# Minibinder design against deoxynucleoside monophosphate kinase

The target is deoxynucleoside monophosphate kinase from Coccomyxa viridis.

Target sequence: MKTDEHIETTGRPAEKMDTLQEGPMVGDRILIGLTGAKYSGKDTLADHLCQSHGFVKYALADPLKEACKSLFGLRDEQLWGDLKEERDMRYDKTPRQLLQILGTDCIRQKVRDDFWIARWQAWLNTAPHTRVVVSDVRFQNEVRAIHDNGGLVLRIERPCLQRSDAHVSEQTHTLGGIDHTILNDLAAADMHRRFDALFPRIVSDLSHDEVAA

Starting binder: RRRRDDDAEFEIKFFENFDKRLKAFAKFRKDFFKSGDNGDSKDFRKLFFEFLIDFIKQLFEDYDEFRKRRR

Folding the sequences together gives this model.
């Protein structure tokens, strides 16, 4: 029996103020989505959030990669490592091409694009008091899903970064709904400090929607 | 109130079953490539992708049905 008390403790009426001085009634969850070009530093920032602020990282692409691993029998190096551009002779395609076939060609329409978001949503709903950073926001419906769950989306910008063009998943600079932008123009530690300076305001903003009752 | 949190547990179960079906397909894949001559012919690979597409269609039909029951 796995009963987290997050329901009963925070479920008490707000009118019983004498016993709920400073309990974690509302706003325990902090949800942050990170977006930015490849090599912008978003994974480095996500790791910082996990190490320094108690976040759990979720990559929206990971369930697709695991599905691809099972369906095609790929190795971790082909999906999370250096062999992503090496042709797999069984299919005469690279792992990158296989990911595109599964994620785009087989799951083509926008309604099917919500499948991976629905999987994330189901997971998120089981962790109502967890600090969550979604490390790889790339599409507009993902920004909306973050906002629908009371989260914020941060864009990481690296000014000297050469843009990769072509693929729609690399057009993150066009996303709407960006709540803050974090500059990564120096060392990673500078980006971390910029986030740390911003974080108290993020916490305050998310607490702005405290108990409406 | 229990609708969202309890529904999340039910949805997690759906996705766990989804993962089990992916593993069952992995067994089919291994057998498929074992039965072919080293799997080098263009027609053999095309047949594999046809099976894959049919499997994926079934998964998403089941997902659509799951979504409709959840409303």
């Amino acid at each position: 029996m796995k009963t987290d008390e997050h329901i009963e403790t925070t479920g008490r009426p707000a009118e019983k103020m004498d016993t709920l001085q400073e309990g974690p009634m509302v706003g325990d969850r902090i949800l942050i989505g990170l977006t930015g070009a490849k090599y912008s530093g978003k994974d480095t920032l996500a790791d910082h959030l996990c190490q320094s602020h108690g976040f759990v990282k979720y990559a929206l692409a990971d369930p697709l990669k695991e599905a691809c691993k099972s369906l095609f029998g790929l190795r971790d190096e082909q999906l999370w490592g250096d062999l992503k551009e090496e042709r797999d002779m069984r299919y005469d395609k690279t792992p990158r091409q296989l990911l595109q076939i599964l994620g785009t060609d087989c799951i083509r329409q926008k309604v099917r694009d919500d499948f991976w978001i629905a999987r994330w949503q189901a997971w998120l709903n089981t962790a109502p008091h967890t600090r969550v950073v979604v490390s790889d926001v790339r599409f507009q419906n993902e920004v909306r899903a973050i906002h629908d769950n009371g989260g914020l989306v941060l864009r990481i910008e690296r000014p000297c970064l050469q843009r990769s063009d072509a693929h729609v998943s690399e057009q993150t600079h066009t996303l709407g709904g960006i709540d803050h932008t974090i500059l990564n123009d120096l060392a990673a530690a500078d980006m971390h400090r910029r986030f740390d300076a911003l974080f108290p305001r993020i916490v305050s903003d998310l607490s702005h929607d405290e108990v409406a009752a | 109130r229990r609708r969202r949190d309890d529904d999340a547990e039910f949805e997690i179960k759906f996705f766990e079953n989804f993962d089990k079906r992916l593993k069952a397909f992995a067994k089919f894949r291994k057998d498929f490539f074992k039965s072919g001559d080293n799997g080098d012919s263009k027609d053999f690979r095309k047949l594999f992708f046809e099976f894959l597409i049919d499997f994926i269609k079934q998964l998403f039909e089941d997902y659509d049905e799951f979504r409709k029951r959840r409303r």

All structures and binding effects described here are computed, and none has been measured.

## Step 1: R45→I

R45→I, in the binder's second helix, reduces predicted binding, so the starting design remains the running best. Arginine lies along target loop residues R90, Y91 and D92, whereas isoleucine reaches only Y91. Binder R29 also loses its hydrogen bond to the backbone of target L71. A short, branched hydrophobe probably suits this polar loop poorly.

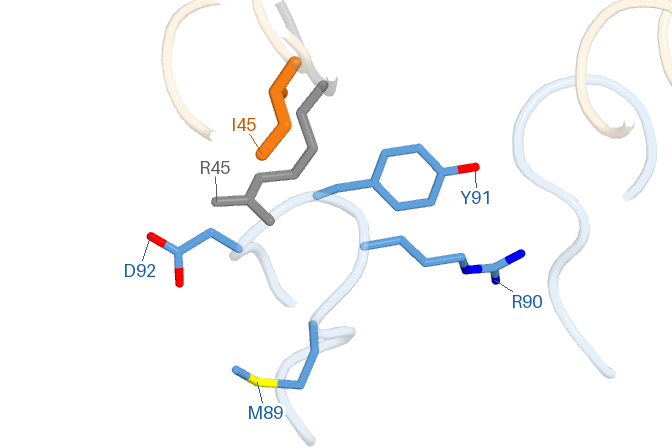
R45→I beside target M89, R90, Y91 and D92, with the old side chain gray, the new one orange and target residues blue. Throughout, dashed lines are the polar contacts of just the one model drawn; the description keeps to bonds found in a majority of the models.

## Step 2: E11→D

Predicted binding is essentially unchanged by E11→D in the first helix, and the substitution is not kept. Both acids only graze target A122, so in this pose shortening the side chain has little to disturb.

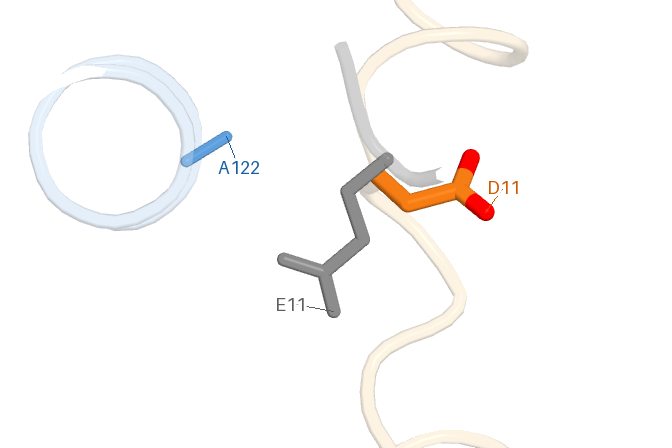
E11→D near target A122.

## Step 3: F15→M

With F15→M, predicted affinity increases, giving a new running best. Phenylalanine spreads from the first helix across target F115, A118, R119 and A122, while methionine keeps only R119. The binder shifts: its E11 forms a salt bridge with target R112, its F14 meets target F115, and its F18 reaches target A67, although some second-helix contacts lapse. The benefit plausibly comes from the flexible methionine letting the first helix reseat.

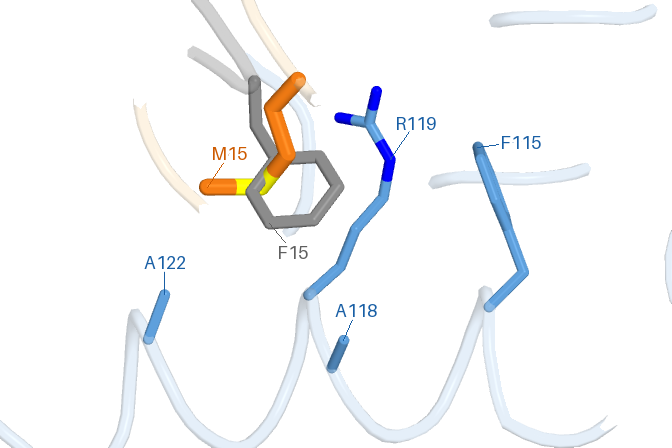
F15→M among target F115, A118, R119 and A122.

## Step 4: A8→M + R29→H

The first-helix pair A8→M + R29→H is predicted to be strongly damaging and is dropped. Binder R29 hydrogen-bonds to the backbone of target S70 and L71; histidine bonds instead to target Y91 and the F72 backbone. The methionine gains contact with target N125. Losing arginine's hold on the end of a target helix is a likely cause, though neither substitution is tested alone.

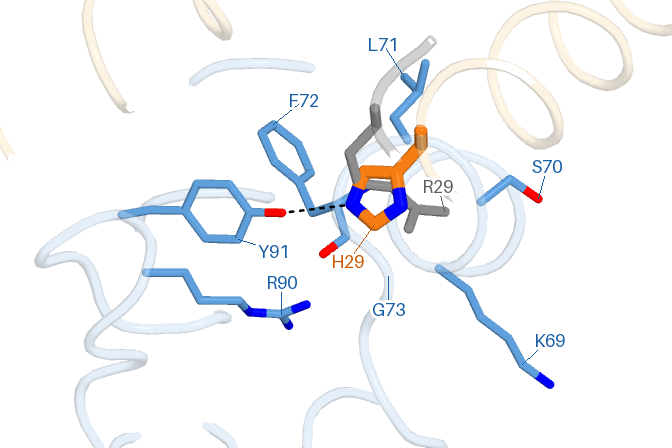
R29→H with target S70, L71, F72 and Y91.

## Step 5: I56→T

I56→T, in the second helix, is predicted to be tolerated but is not carried forward. Threonine touches target C106 and K110 just as isoleucine does, suggesting that a small, similarly branched side chain suffices even with a hydroxyl.

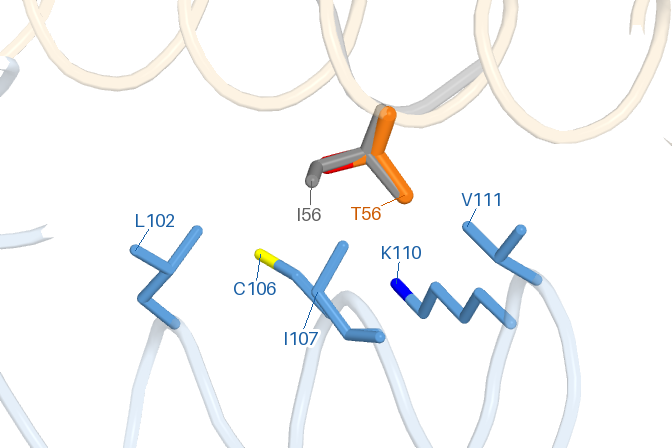
I56→T near target C106 and K110.

## Step 6: F18→I

Predicted affinity decreases sharply with F18→I, so phenylalanine stays. Its ring extends from the first helix to target A67, I107 and F115, whereas isoleucine finds no lasting contact. This hydrophobic patch appears to need the ring's reach and breadth.

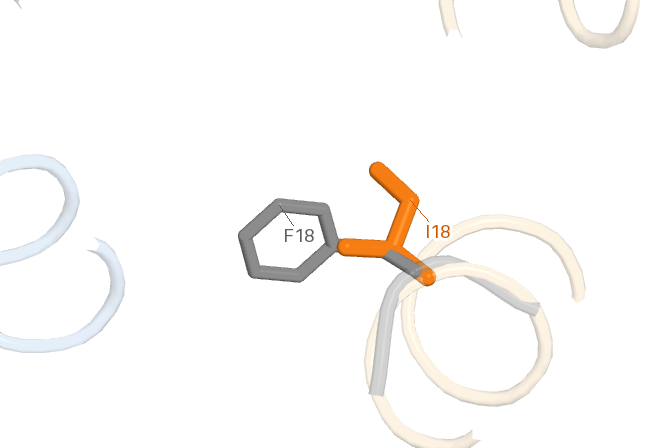
F18→I with the old binder overlaid on the new pose and no target residue near enough to draw.

## Step 7: K23→I

K23→I leaves predicted binding about the same and is not adopted. Neither side chain engages the target consistently from this first-helix position, and a new contact between binder M15 and target A118 brings no evident benefit.

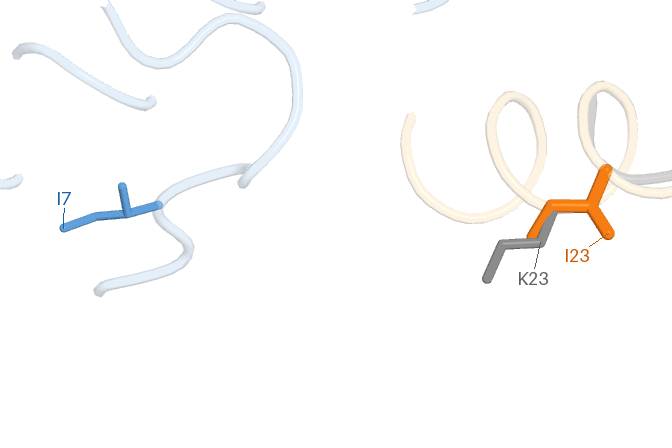
K23→I with target I7.

## Step 8: D5→Y + F33→L

Combining D5→Y + F33→L in the first helix greatly reduces predicted binding, and both are discarded. Position 5 stays off the interface. Binder F33 rests against target R90 and Y91, which leucine fails to hold. That loss is the likelier explanation, but the pair does not isolate it.

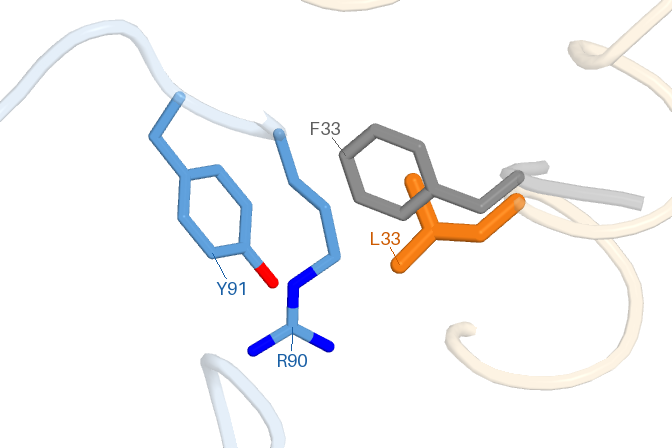
F33→L beside target R90 and Y91.

## Step 9: K34→W + I56→F

K34→W + I56→F is predicted to be damaging, and the running best stands. The tryptophan meets target R90, while neighboring binder F33 loses both R90 and Y91. Phenylalanine at 56 keeps target C106 and trades K110 for L102 and I107. Either displacing F33 or adding bulk at 56 could be responsible.

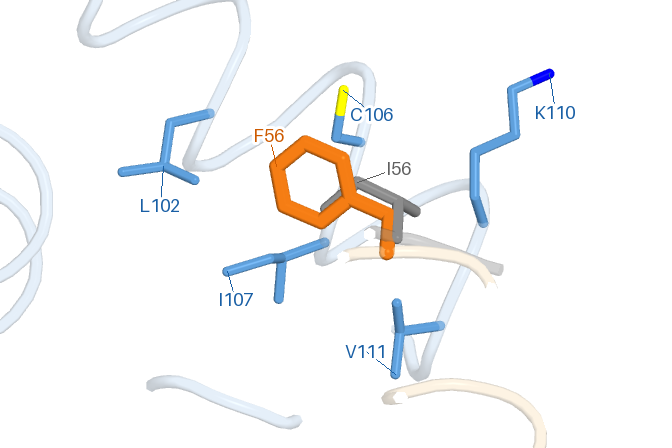
I56→F among target L102, C106, I107 and K110.

## Step 10: F33→W + I56→M

Predicted affinity decreases with F33→W + I56→M, and neither is kept. Tryptophan preserves the contacts with target R90 and Y91, although binder R45 loses its contact with R90. Methionine leaves target K110 for L102 and I107 while retaining C106. These contacts do not clearly explain the decline.

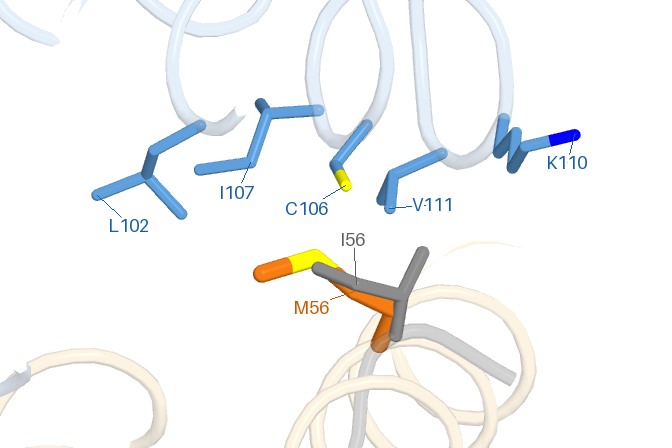
I56→M among target L102, C106, I107 and K110.

## Step 11: R4→Y

R4→Y is neutral for predicted binding and is set aside. The position lies in the binder's N-terminal loop, where neither residue settles against the target.

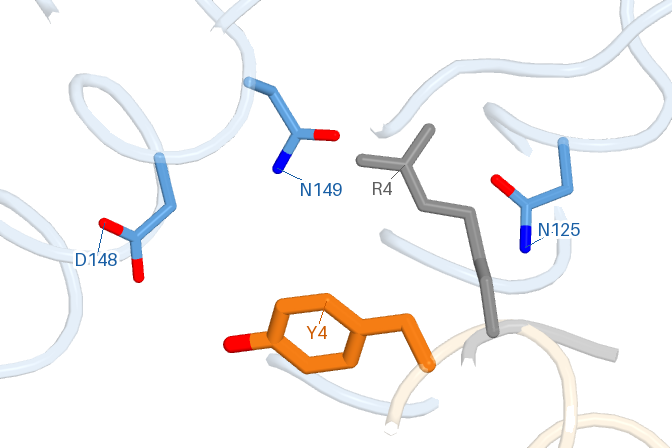
R4→Y with target N125, D148 and N149.

## Step 12: L52→I + I56→L

The second-helix swap L52→I + I56→L is predicted to be severely damaging and is rejected. Binder L52 touches target L71 and F72, but isoleucine keeps only F72. Leucine at 56 exchanges target K110 for L102, and binder R29 loses its bond to the target L71 backbone. Since size and hydrophobicity are conserved, branching probably matters at one or both positions.

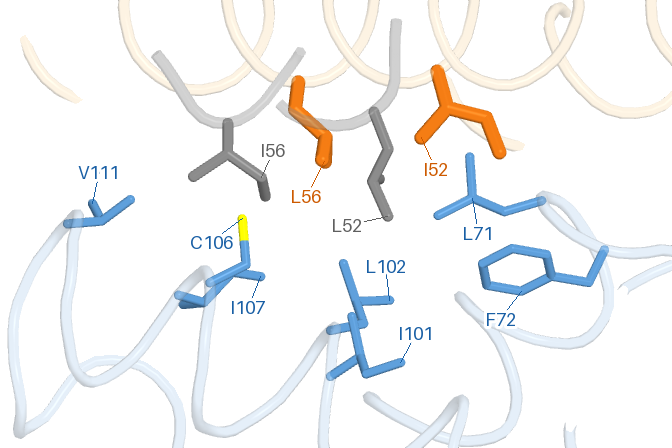
L52→I + I56→L near target L71, F72, L102 and C106.

## Step 13: L22→Y

L22→Y greatly reduces predicted binding, so leucine is retained. It sits midway along the first helix against target A67, S70 and L71. The tyrosine variant cannot be placed reliably, leaving its contacts unknown; a larger, hydroxyl-bearing ring may simply not fit.

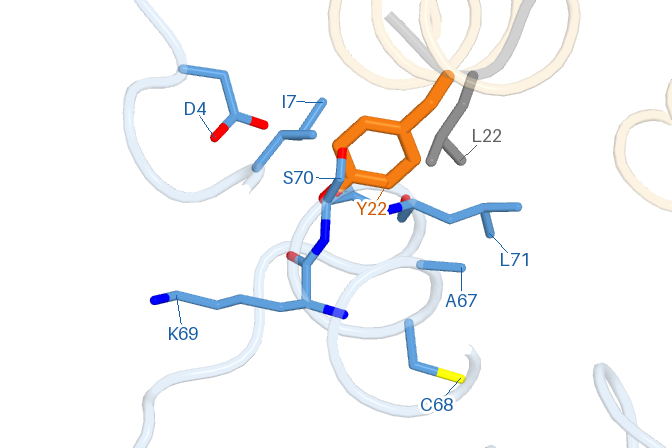
L22→Y overlaid on the earlier design's pose, near target A67, S70 and L71.

## Step 14: A8→K + S41→L

A8→K + S41→L is predicted to be advantageous, and both enter the running best. Neither original residue holds the target. Lysine only brushes target N125, but leucine, early in the second helix, lies against target M89 and R90. Binder F44 gains target R90 and Y91, and binder F48 gains target L71, while a few nearby contacts lapse. Added nonpolar coverage of the loop seems the likelier source of the gain, though S41→L is not tested alone.

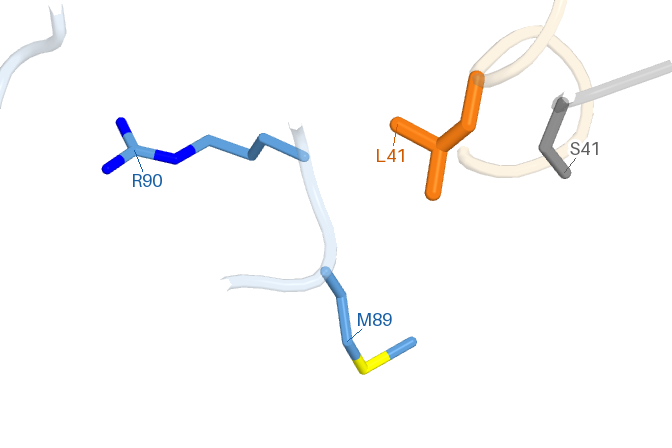
S41→L beside target M89 and R90.

## Step 15: E11→L + F60→R

Predicted binding is reduced by E11→L + F60→R, and the pair is dropped. Leucine gives up the salt bridge to target R112 and meets target A118 and Q121; binder F14 also loses R112. Arginine at 60, in the second helix, keeps contact with target V111 and adds a hydrogen bond to its backbone. The lost charge pair may outweigh these additions.

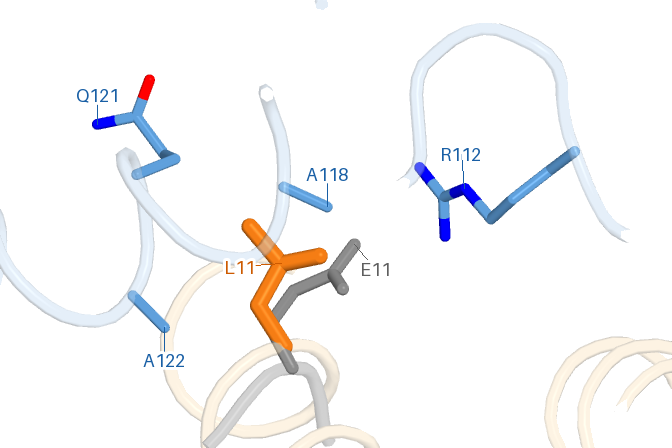
E11→L near target R112, A118 and Q121, with the old binder overlaid on the new pose.

## Step 16: D7→N

With D7→N, predicted affinity is effectively unchanged, and aspartate stays. Neither residue has a stable target partner at this early first-helix position, so the charge appears dispensable.

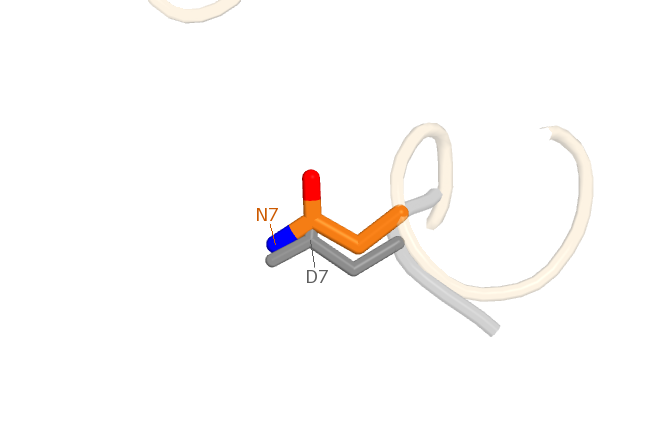
D7→N, with no target residue near enough to draw.

## Step 17: R45→Q

R45→Q is predicted to be tolerated, without replacing the running best. Arginine hydrogen-bonds to the backbone of target M89 and R90 and touches Y91 and D92. Glutamine keeps the R90 bond and lies against R90 and Y91. Set beside the earlier isoleucine result, this suggests that flexible reach and hydrogen bonding matter more than charge.

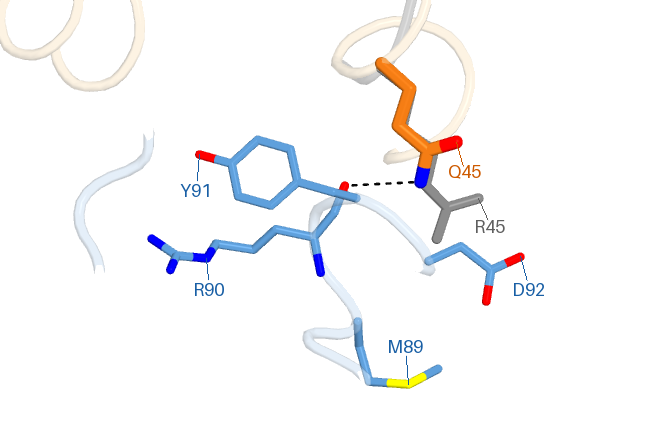
R45→Q beside target M89, R90, Y91 and D92.

## Step 18: E11→L

On its own, E11→L sharply decreases predicted affinity and is rejected. Leucine touches target R112 but cannot form the salt bridge, and binder F14 again loses R112. This supports an important role for the charge pair in the shifted pose. The milder decline in step 15 suggests that F60→R partly compensates there.

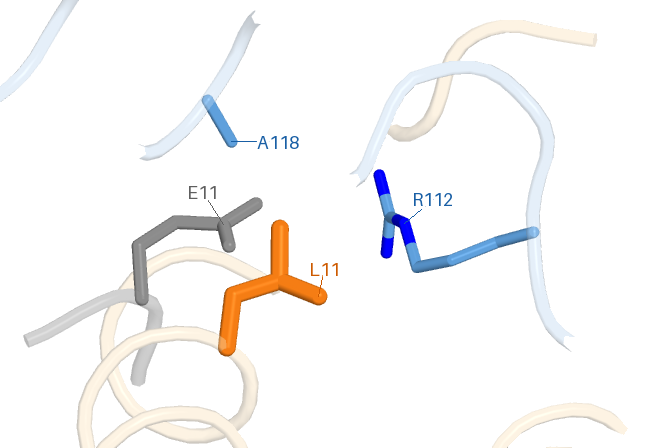
E11→L near target R112 and A118.

## The final design: A8→K + F15→M + S41→L

The overall best is the design from step 14, with a confidently modelled interface and predicted binding much improved over the start.

Final binder: RRRRDDDKEFEIKFMENFDKRLKAFAKFRKDFFKSGDNGDLKDFRKLFFEFLIDFIKQLFEDYDEFRKRRR

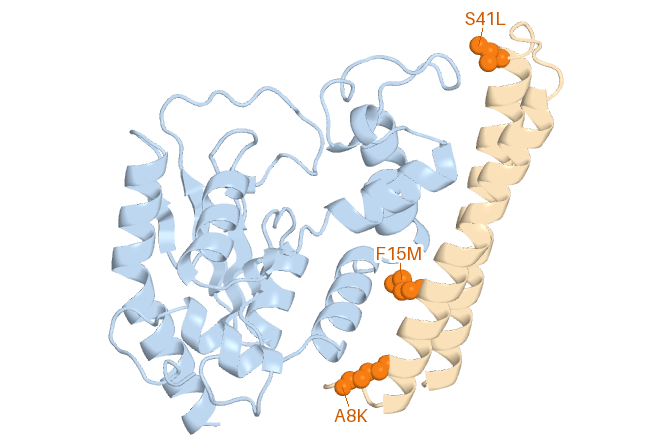
The final complex, with the target pale blue, the binder pale orange and the side chains of A8→K, F15→M and S41→L as orange spheres.

## What this target wants from a binder

The predictions favor two helices that cover the target's hydrophobic surface around A67, L71, F72, I107, V111 and F115. On the first helix, they favor an aromatic ring at 18, leucine at 22 and methionine over phenylalanine at 15. On the second, binder F48, F49 and L52 supply nonpolar contacts, and position 56 accepts isoleucine or threonine. Phenylalanine, methionine and leucine at 56 all appear in variants with reduced predicted binding, but always alongside another substitution.

Polar anchors border this surface. Binder E11 and D19 pair with target R112 and R119, although D19 is never varied, and binder R29 bonds to the backbone of target S70 and L71. Along the target loop from M89 to D92, the favored arrangement has binder L41, aromatic residues at 33 and 44, and a long hydrogen-bond donor such as arginine or glutamine at 45.

The clearest changes to avoid, according to the predictions, are replacing the acid at 11 with a hydrophobe, shrinking F18, enlarging L22 and putting a short branched hydrophobe at 45. Paired substitutions also argue for caution at binder R29, F33 and L52. The single substitutions at positions 4, 7 and 23, away from the interface, bring no predicted gain.